# Substitutions in a minibinder against a bacterial TUDOR domain protein

The target is a hypervirulence associated protein TUDOR domain-containing protein from Pseudomonadota, or possibly one domain of it.

Target sequence: MPLQSFKIGDIVSWNSEAGHVSGRIRAIHFTPFLVNGYQHHATLTEPQYEIESLKTAHIAFHKGSALTIGE

The site is a set of strands and adjoining loops, faced by a helical minibinder of 93 residues.

Starting binder: MSERERRRRMRRYIRQALDLLNEIDRSAGDRREVDRIVRRAERVVRKLDSPHFERKLRRLRDVVRSPRYTEALFYDAKDDLNNNLMDAYNAYQ

The predicted pose of the binder on its target:
Amino acid sequence: MPLQSFKIGDIVSWNSEAGHVSGRIRAIHFTPFLVNGYQHHATLTEPQYEIESLKTAHIAFHKGSALTIGE
Amino acid sequence: MSERERRRRMRRYIRQALDLLNEIDRSAGDRREVDRIVRRAERVVRKLDSPHFERKLRRLRDVVRSPRYTEALFYDAKDDLNNNLMDAYNAYQ
């Protein structure tokens, strides 16, 4: 089952529309939150990871099922 | 069309899609209203000409219309699309 869990500091990667990208996890959200007025849903069993992109330094948000450990 | 104009147009479509997804949060679980908003989002996402976004939108639509609907499946699909749209918005800056 995809109960992938990651820790703050982990380098992770995902497939974006622009290609394969990677970042470092800097926070984990276990409850719903807002980003620039847009609602992001998160629960204890399905958290969202806050990731700083290695390439652009922009902040991305993804659930564990979208992420792979490493670049 | 210039690259600057193309990027601006893409950002505009992505924002429209994100705003529609945000409207869903205000629909208080009215699945007929959610379906209507998702159809509007389909039209906007189609303008992005992206198999990546088409697949994610289709996943969301299928959940909304499924007899096996759960709130968990819905937010998994919606958040996945939302998160990827936000990534793309930043890429078109």

Binder helix 1 lies against target G37, Y38 and Q39, and helix 3 meets the target loop at S16 and E17. Helix 4 reaches target W14, H40, H41, Q48, H58 and F61 through K63, among others.

All structures and binding outcomes here come from computation, not measurement. Each candidate is compared with the parent sequence, meaning the best design so far.

## Candidate 1: H52->F

For the H52->F variant, the predicted strength of binding grows. On helix 3, histidine and phenylalanine both rest against target S16 and E17, so the gain may reflect a larger, less polar ring fitting this loop better. Binder D79 loses its packing with target H41. F52 is carried forward.

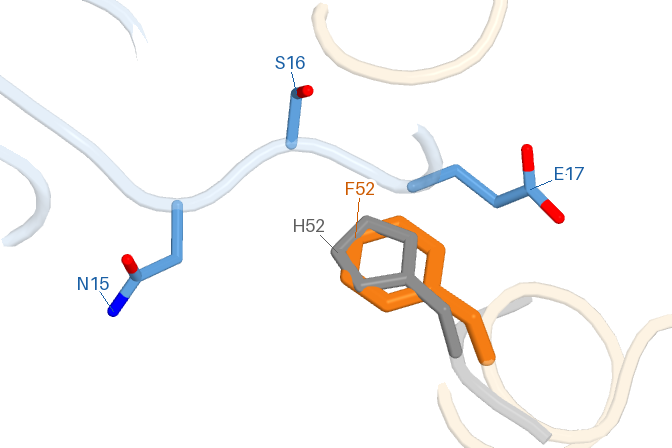
H52->F near target N15, S16 and E17, with the old side chain gray, the new one orange and target residues blue. Only one of the repeated predictions is pictured each time, with dashes for its possible hydrogen bonds; the discussion ignores those that don't recur across predictions.

## Candidate 2: D30->N and Y75->F

The binder bearing D30->N and Y75->F is predicted to engage the target about as tightly as the parent sequence does. Loop position 30 makes no lasting target contact in either form. On helix 4, F75 leans on target H41 as tyrosine does, suggesting a dispensable hydroxyl. Binder D79 gains hydrogen bonds to that histidine without net benefit, and neither substitution is kept.

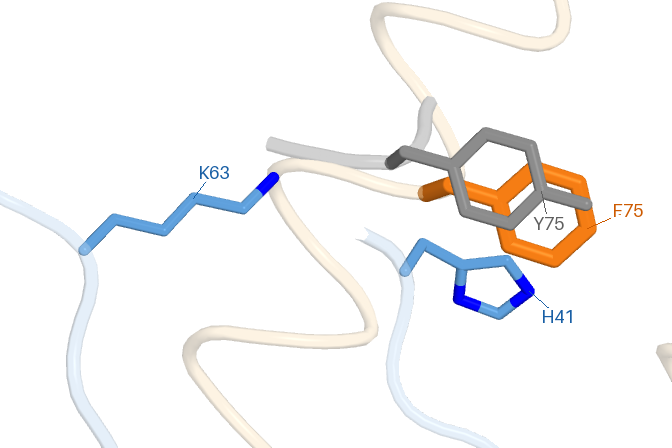
Y75->F with target H41 and K63.

## Candidate 3: F53->L

In the model, it seems that the F53->L variant binds about as strongly as the parent sequence. Phenylalanine on helix 3 sits against target E17, which leucine only grazes. New contacts, from binder N82 to target H40 and binder A88 to target E17, may compensate. The parent sequence is unchanged.

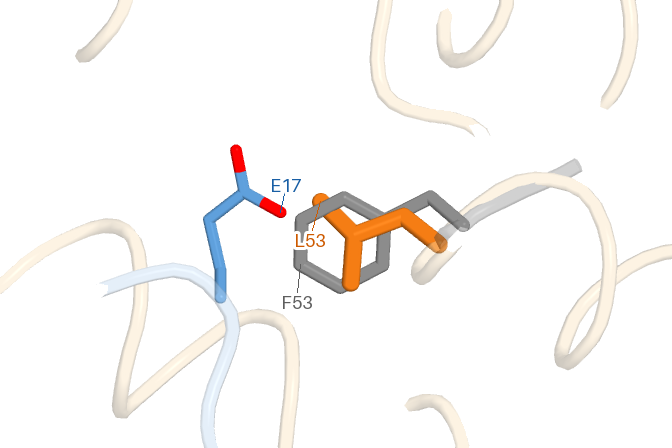
F53->L beside target E17.

## Candidate 4: N22->Y and D25->L

Where N22->Y and D25->L are made, computed affinity falls sharply. On helix 1, N22 hydrogen-bonds to the backbone of target G37 and Q39 and lies against Y38, whereas tyrosine holds no stable contact. L25 scarcely reaches target Q39, and binder M86 leaves target V35. Losing the backbone bonds is a plausible cause, though this pair cannot separate the substitutions. Both are dropped.

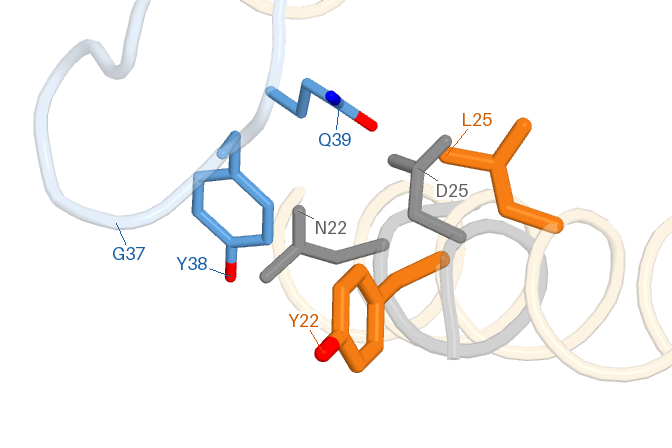
N22->Y and D25->L with target G37, Y38 and Q39.

## Candidate 5: F52->K

The predicted affinity conferred by F52->K trails that of the parent sequence. Lysine trades the ring's packing on target S16 and E17 for a salt bridge with E17, and binder S50 loses its hydrogen bond to that glutamate. Covering the loop appears to matter more here than pairing with its charge. F52 stays.

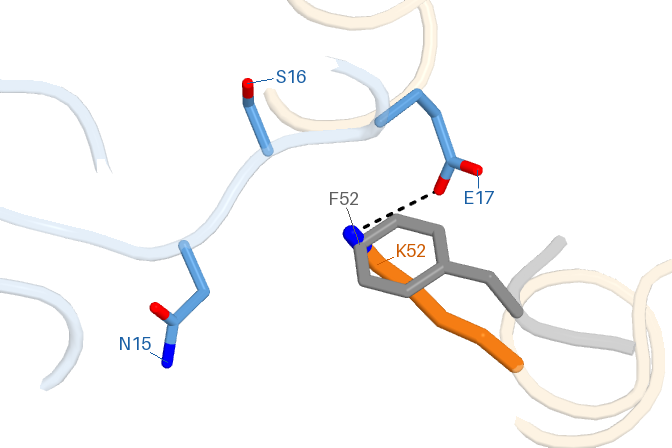
F52->K with target N15, S16 and E17.

## Candidate 6: D25->L

For the D25->L variant, the modelled strength of binding persists. Leucine contacts target Q39 as aspartate does, while binder K78 and D79 gain hydrogen bonds to the backbone of target Q39 and H41, respectively. Leucine is not kept, but its tolerance points to N22->Y, alone or in combination, as the problem in candidate 4.

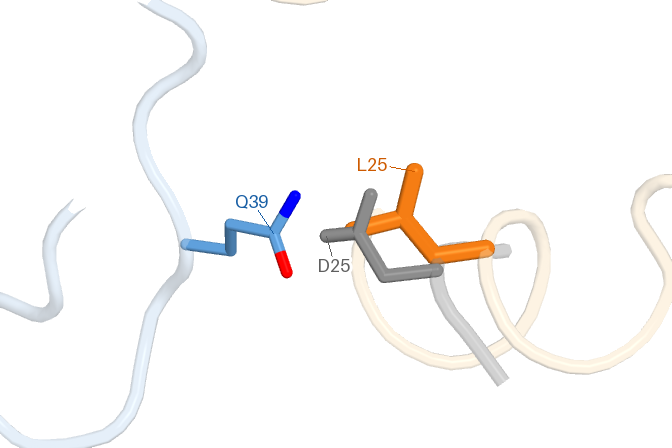
D25->L beside target Q39.

## Candidate 7: F53->Y and D79->Y

The binder bearing F53->Y and D79->Y is expected to engage the target less tightly than the parent sequence does. Position 53 stays against target E17. On helix 4, Y79 spreads over target H40, H41, Q48 and K63 and bonds to the H41 backbone, but gives up the K63 salt bridge. Hydrogen bonds from binder N22 to target G37 and binder N83 to target H40 also disappear. The bulky Y79 may disturb its surroundings, although its effect is not isolated. Neither substitution is retained.

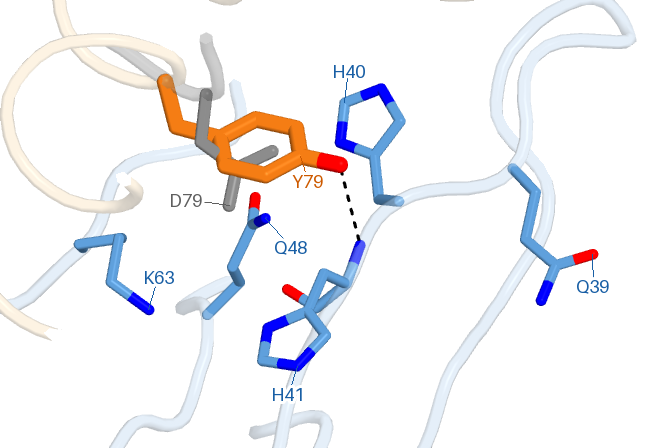
D79->Y among target Q39, H40, H41, Q48 and K63.

## Candidate 8: D25->E and N90->T

It seems from the prediction that the variant with D25->E and N90->T binds less strongly than the parent sequence. Position 25 still meets target Q39, position 90 on helix 4 still meets target H58, and binder M86 gains contact with target Y38. These contacts do not explain the decline. The pair is set aside.

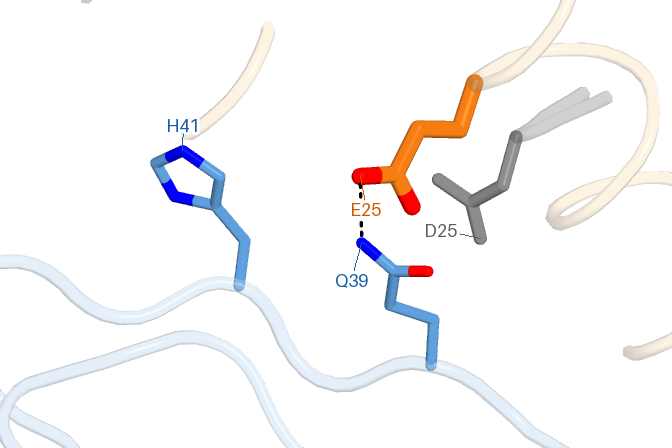
D25->E with target Q39 and H41.

## Candidate 9: F52->Y

Where F52->Y is made, predicted affinity is preserved. Tyrosine keeps the packing against target S16 and E17 and adds a hydrogen bond to the backbone of target N15. The extra bond brings no evident benefit, suggesting that the shared six-membered ring does the useful work. F52 remains.

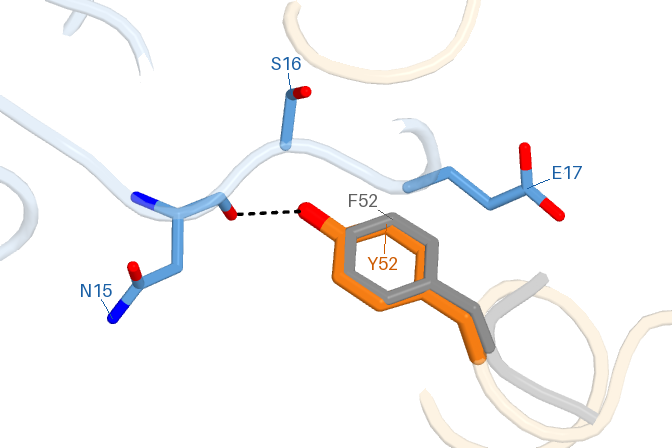
F52->Y with target N15, S16 and E17.

## Candidate 10: N83->M and N84->V

The computed affinity conferred by N83->M and N84->V trails far behind that of the parent sequence. On helix 4, N83 hydrogen-bonds to target H40, Q48 and the F61 backbone. Methionine touches target Q48 and F61 through K63 but makes none of those bonds. V84 loses faint contacts with target N15, S16 and H62, and helix 1 loosens from target Q39. The lost N83 bonds are the likelier cause, though valine may contribute. Both are discarded.

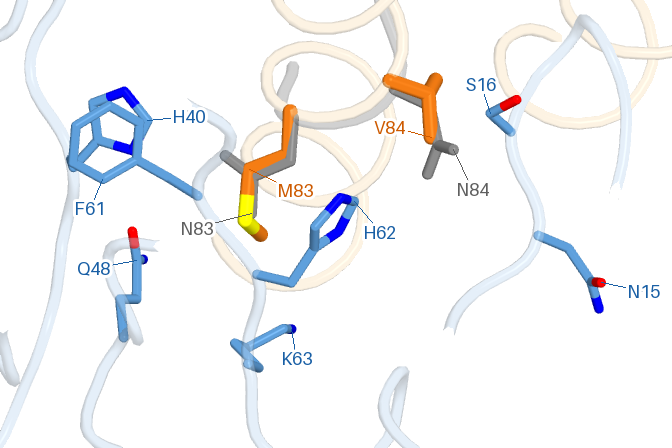
N83->M and N84->V with target N15, S16, H40, Q48, F61, H62 and K63.

## Candidate 11: D87->M

For the D87->M variant, the predicted strength of binding shrinks greatly. This helix 4 aspartate hydrogen-bonds to target W14 and H62, whose ring NH groups suit a carboxylate. Methionine merely rests against target W14 and A60. Nonpolar contact apparently cannot replace those bonds, even with a new one from binder D79 to target Q48. D87 stays.

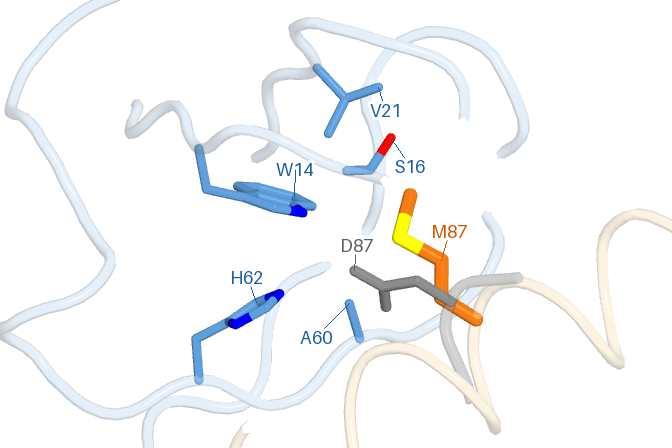
D87->M with target W14, S16, V21, A60 and H62.

## Candidate 12: D79->Q

The binder bearing D79->Q engages the target, as modelled, about as tightly as the parent sequence does. Glutamine gives up the salt bridge to target K63 and settles against target H41. Binder D87 adds contacts with target H58 and A60, and binder M86 with target Y38. The bridge therefore looks replaceable, but glutamine is not carried forward.

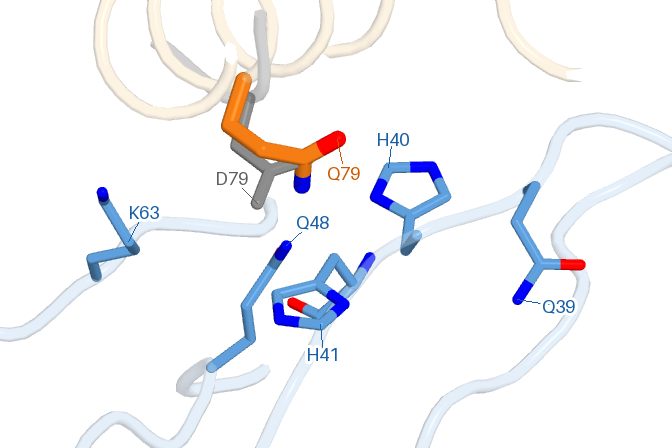
D79->Q among target Q39, H40, H41, Q48 and K63.

## Candidate 13: F52->Y and N84->T

It seems that the variant with F52->Y and N84->T binds about as strongly as the parent sequence in the model. Y52 again adds a bond to the target N15 backbone, while T84, marginal like the asparagine, only brushes target H62. Position 84 apparently need not be asparagine. Neither substitution is adopted.

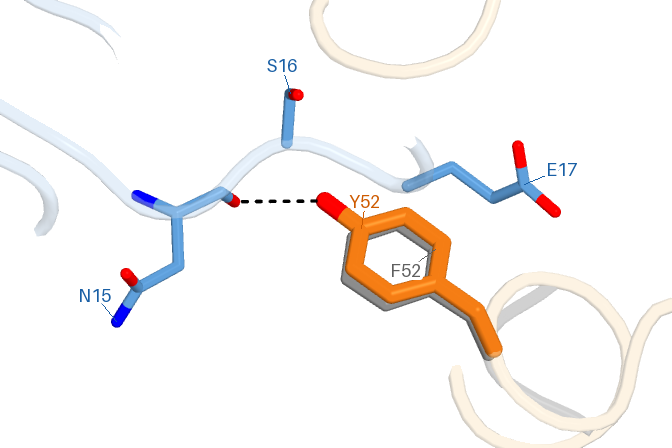
F52->Y beside target N15, S16 and E17.

## Candidate 14: K78->L and Y92->R

Where K78->L and Y92->R are made, predicted affinity climbs. On helix 4, K78 hardly reaches target Q39, and Y92 only skims target E17. Now L78 lays a nonpolar side chain against target Y38, and R92 forms a salt bridge with target E17. Either or both could explain the gain.

The surrounding contacts rearrange too. Binder L18 and D19 release target Y38, and binder N22 loses its bond to the target Q39 backbone. Binder D25 and D79 gain hydrogen bonds to target H41 and Y38, respectively. Both substitutions join F52 in the parent sequence.

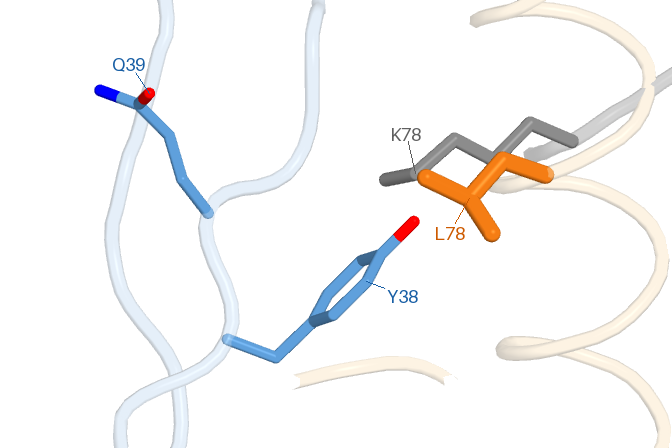
K78->L with target Y38 and Q39.

## Candidate 15: F53->L

The modelled affinity conferred by F53->L exceeds that of the parent sequence. Leucine now maintains the packing against target E17, which also gains a hydrogen bond from binder S50 and contact with binder A88. Binder D76 no longer sits near the like-charged target E46. The same substitution is neutral in candidate 3, so its value appears to depend on L78, R92 or both, perhaps because a smaller side chain lets the binder close around the glutamate. L53 is carried forward.

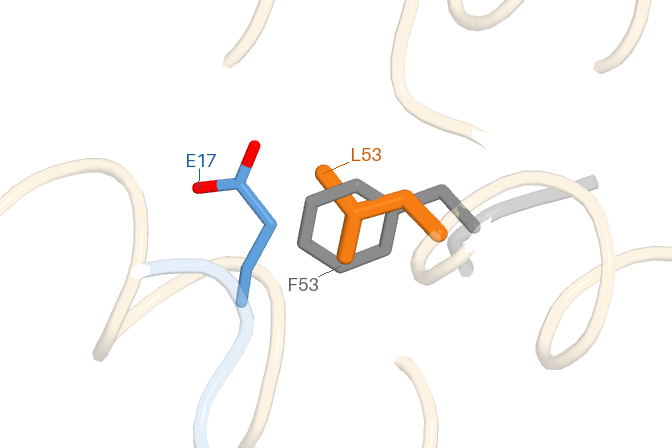
F53->L with target E17.

## Candidate 16: D25->E and D79->H

For the variant with D25->E and D79->H, the computed strength of binding shrinks. E25 loses the hydrogen bond to target H41. D79 bonds to target Y38, H41 and Q48, whereas histidine bonds only to target K63, while touching it and H41. The binder shifts, returning its L18 and D19 to target Y38 and lifting its L53 off target E17. Either set of lost bonds could matter, and both aspartates stay.

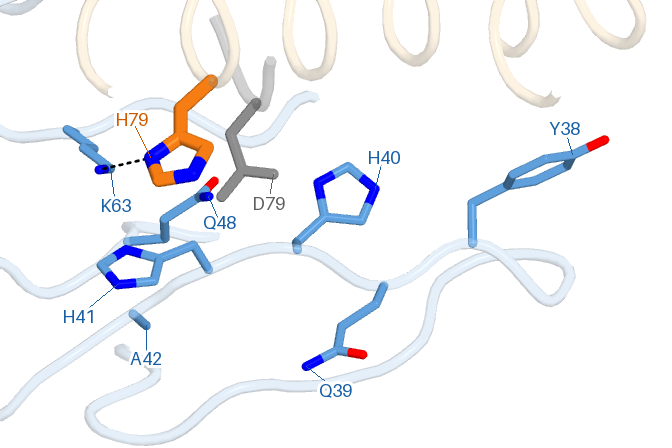
D79->H among target Y38, Q39, H40, H41, A42, Q48 and K63.

## Candidate 17: M86->N

The binder bearing M86->N is predicted to engage the target about as tightly as the parent sequence does. This helix 4 position exchanges packing against target F61 for a hydrogen bond to the target I59 backbone, apparently an even trade. M86 is retained.

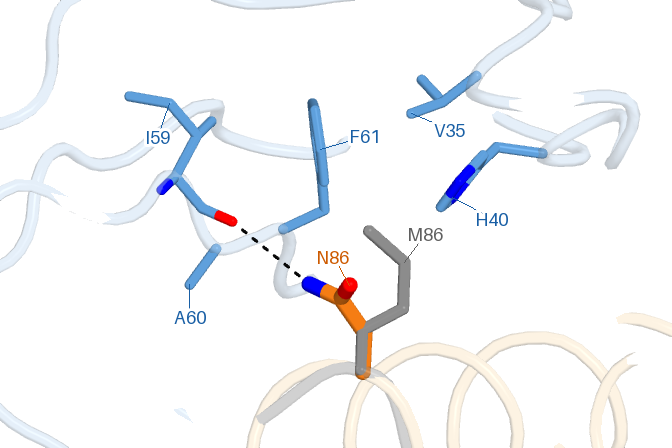
M86->N with target V35, H40, I59, A60 and F61.

## Candidate 18: D76->E and Q93->S

By computation, the variant with D76->E and Q93->S seems to bind about as strongly as the parent sequence. On helix 4, E76 preserves the negative charge and the salt bridge with target K63. At the binder's C terminus, the shorter serine keeps little of glutamine's contact with target H58. Neither is kept.

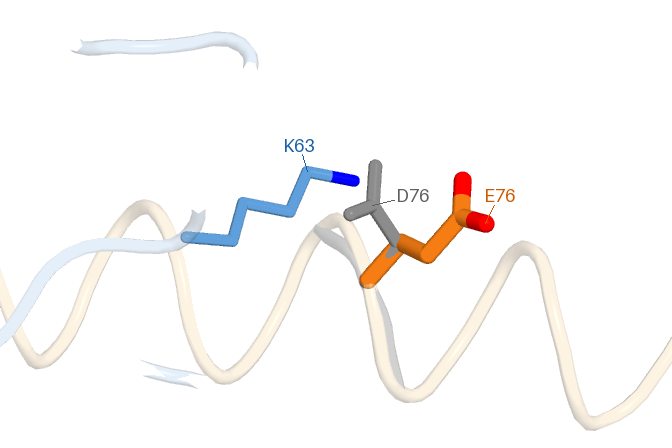
D76->E beside target K63.

## The design with H52->F, F53->L, K78->L and Y92->R

Candidate 15 is the best overall. Its predicted binding is far stronger than that of the starting binder, and its interface is modelled with confidence.

Final binder: MSERERRRRMRRYIRQALDLLNEIDRSAGDRREVDRIVRRAERVVRKLDSPFLERKLRRLRDVVRSPRYTEALFYDALDDLNNNLMDAYNARQ

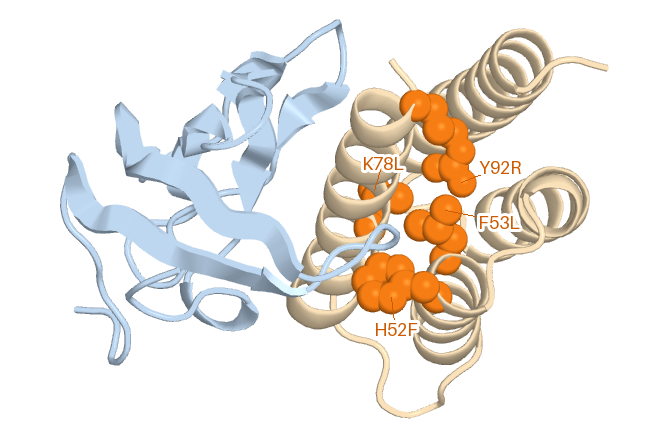
The whole final complex, with the target pale blue, the binder pale orange and side chains that differ from the start as orange spheres.

## What this target wants from a binder

The predictions favor short polar side chains along the middle of helix 4. The clearest case is D87, bonded to target W14 and H62, followed by N83, bonded to target H40 and the F61 backbone. Binder D79 links target Y38, H41 and Q48, although glutamine is tolerated in an earlier parent sequence.

Around target S16 and E17, they favor phenylalanine or tyrosine at binder position 52. They also favor the pair of a nonpolar L78 against target Y38 and a positive R92 beside target E17. With that pair present, leucine is preferred to phenylalanine at position 53. Binder positions 30, 75, 76, 84, 86 and 93 each accept at least one alternative.

The predictions argue against methionine at binder position 87 and lysine at 52. On evidence from paired substitutions only, they also caution against methionine at 83, tyrosine at 22, rings at 79 and glutamate at 25. An added contact does not ensure better predicted binding, especially when it displaces existing hydrogen bonds or ring packing.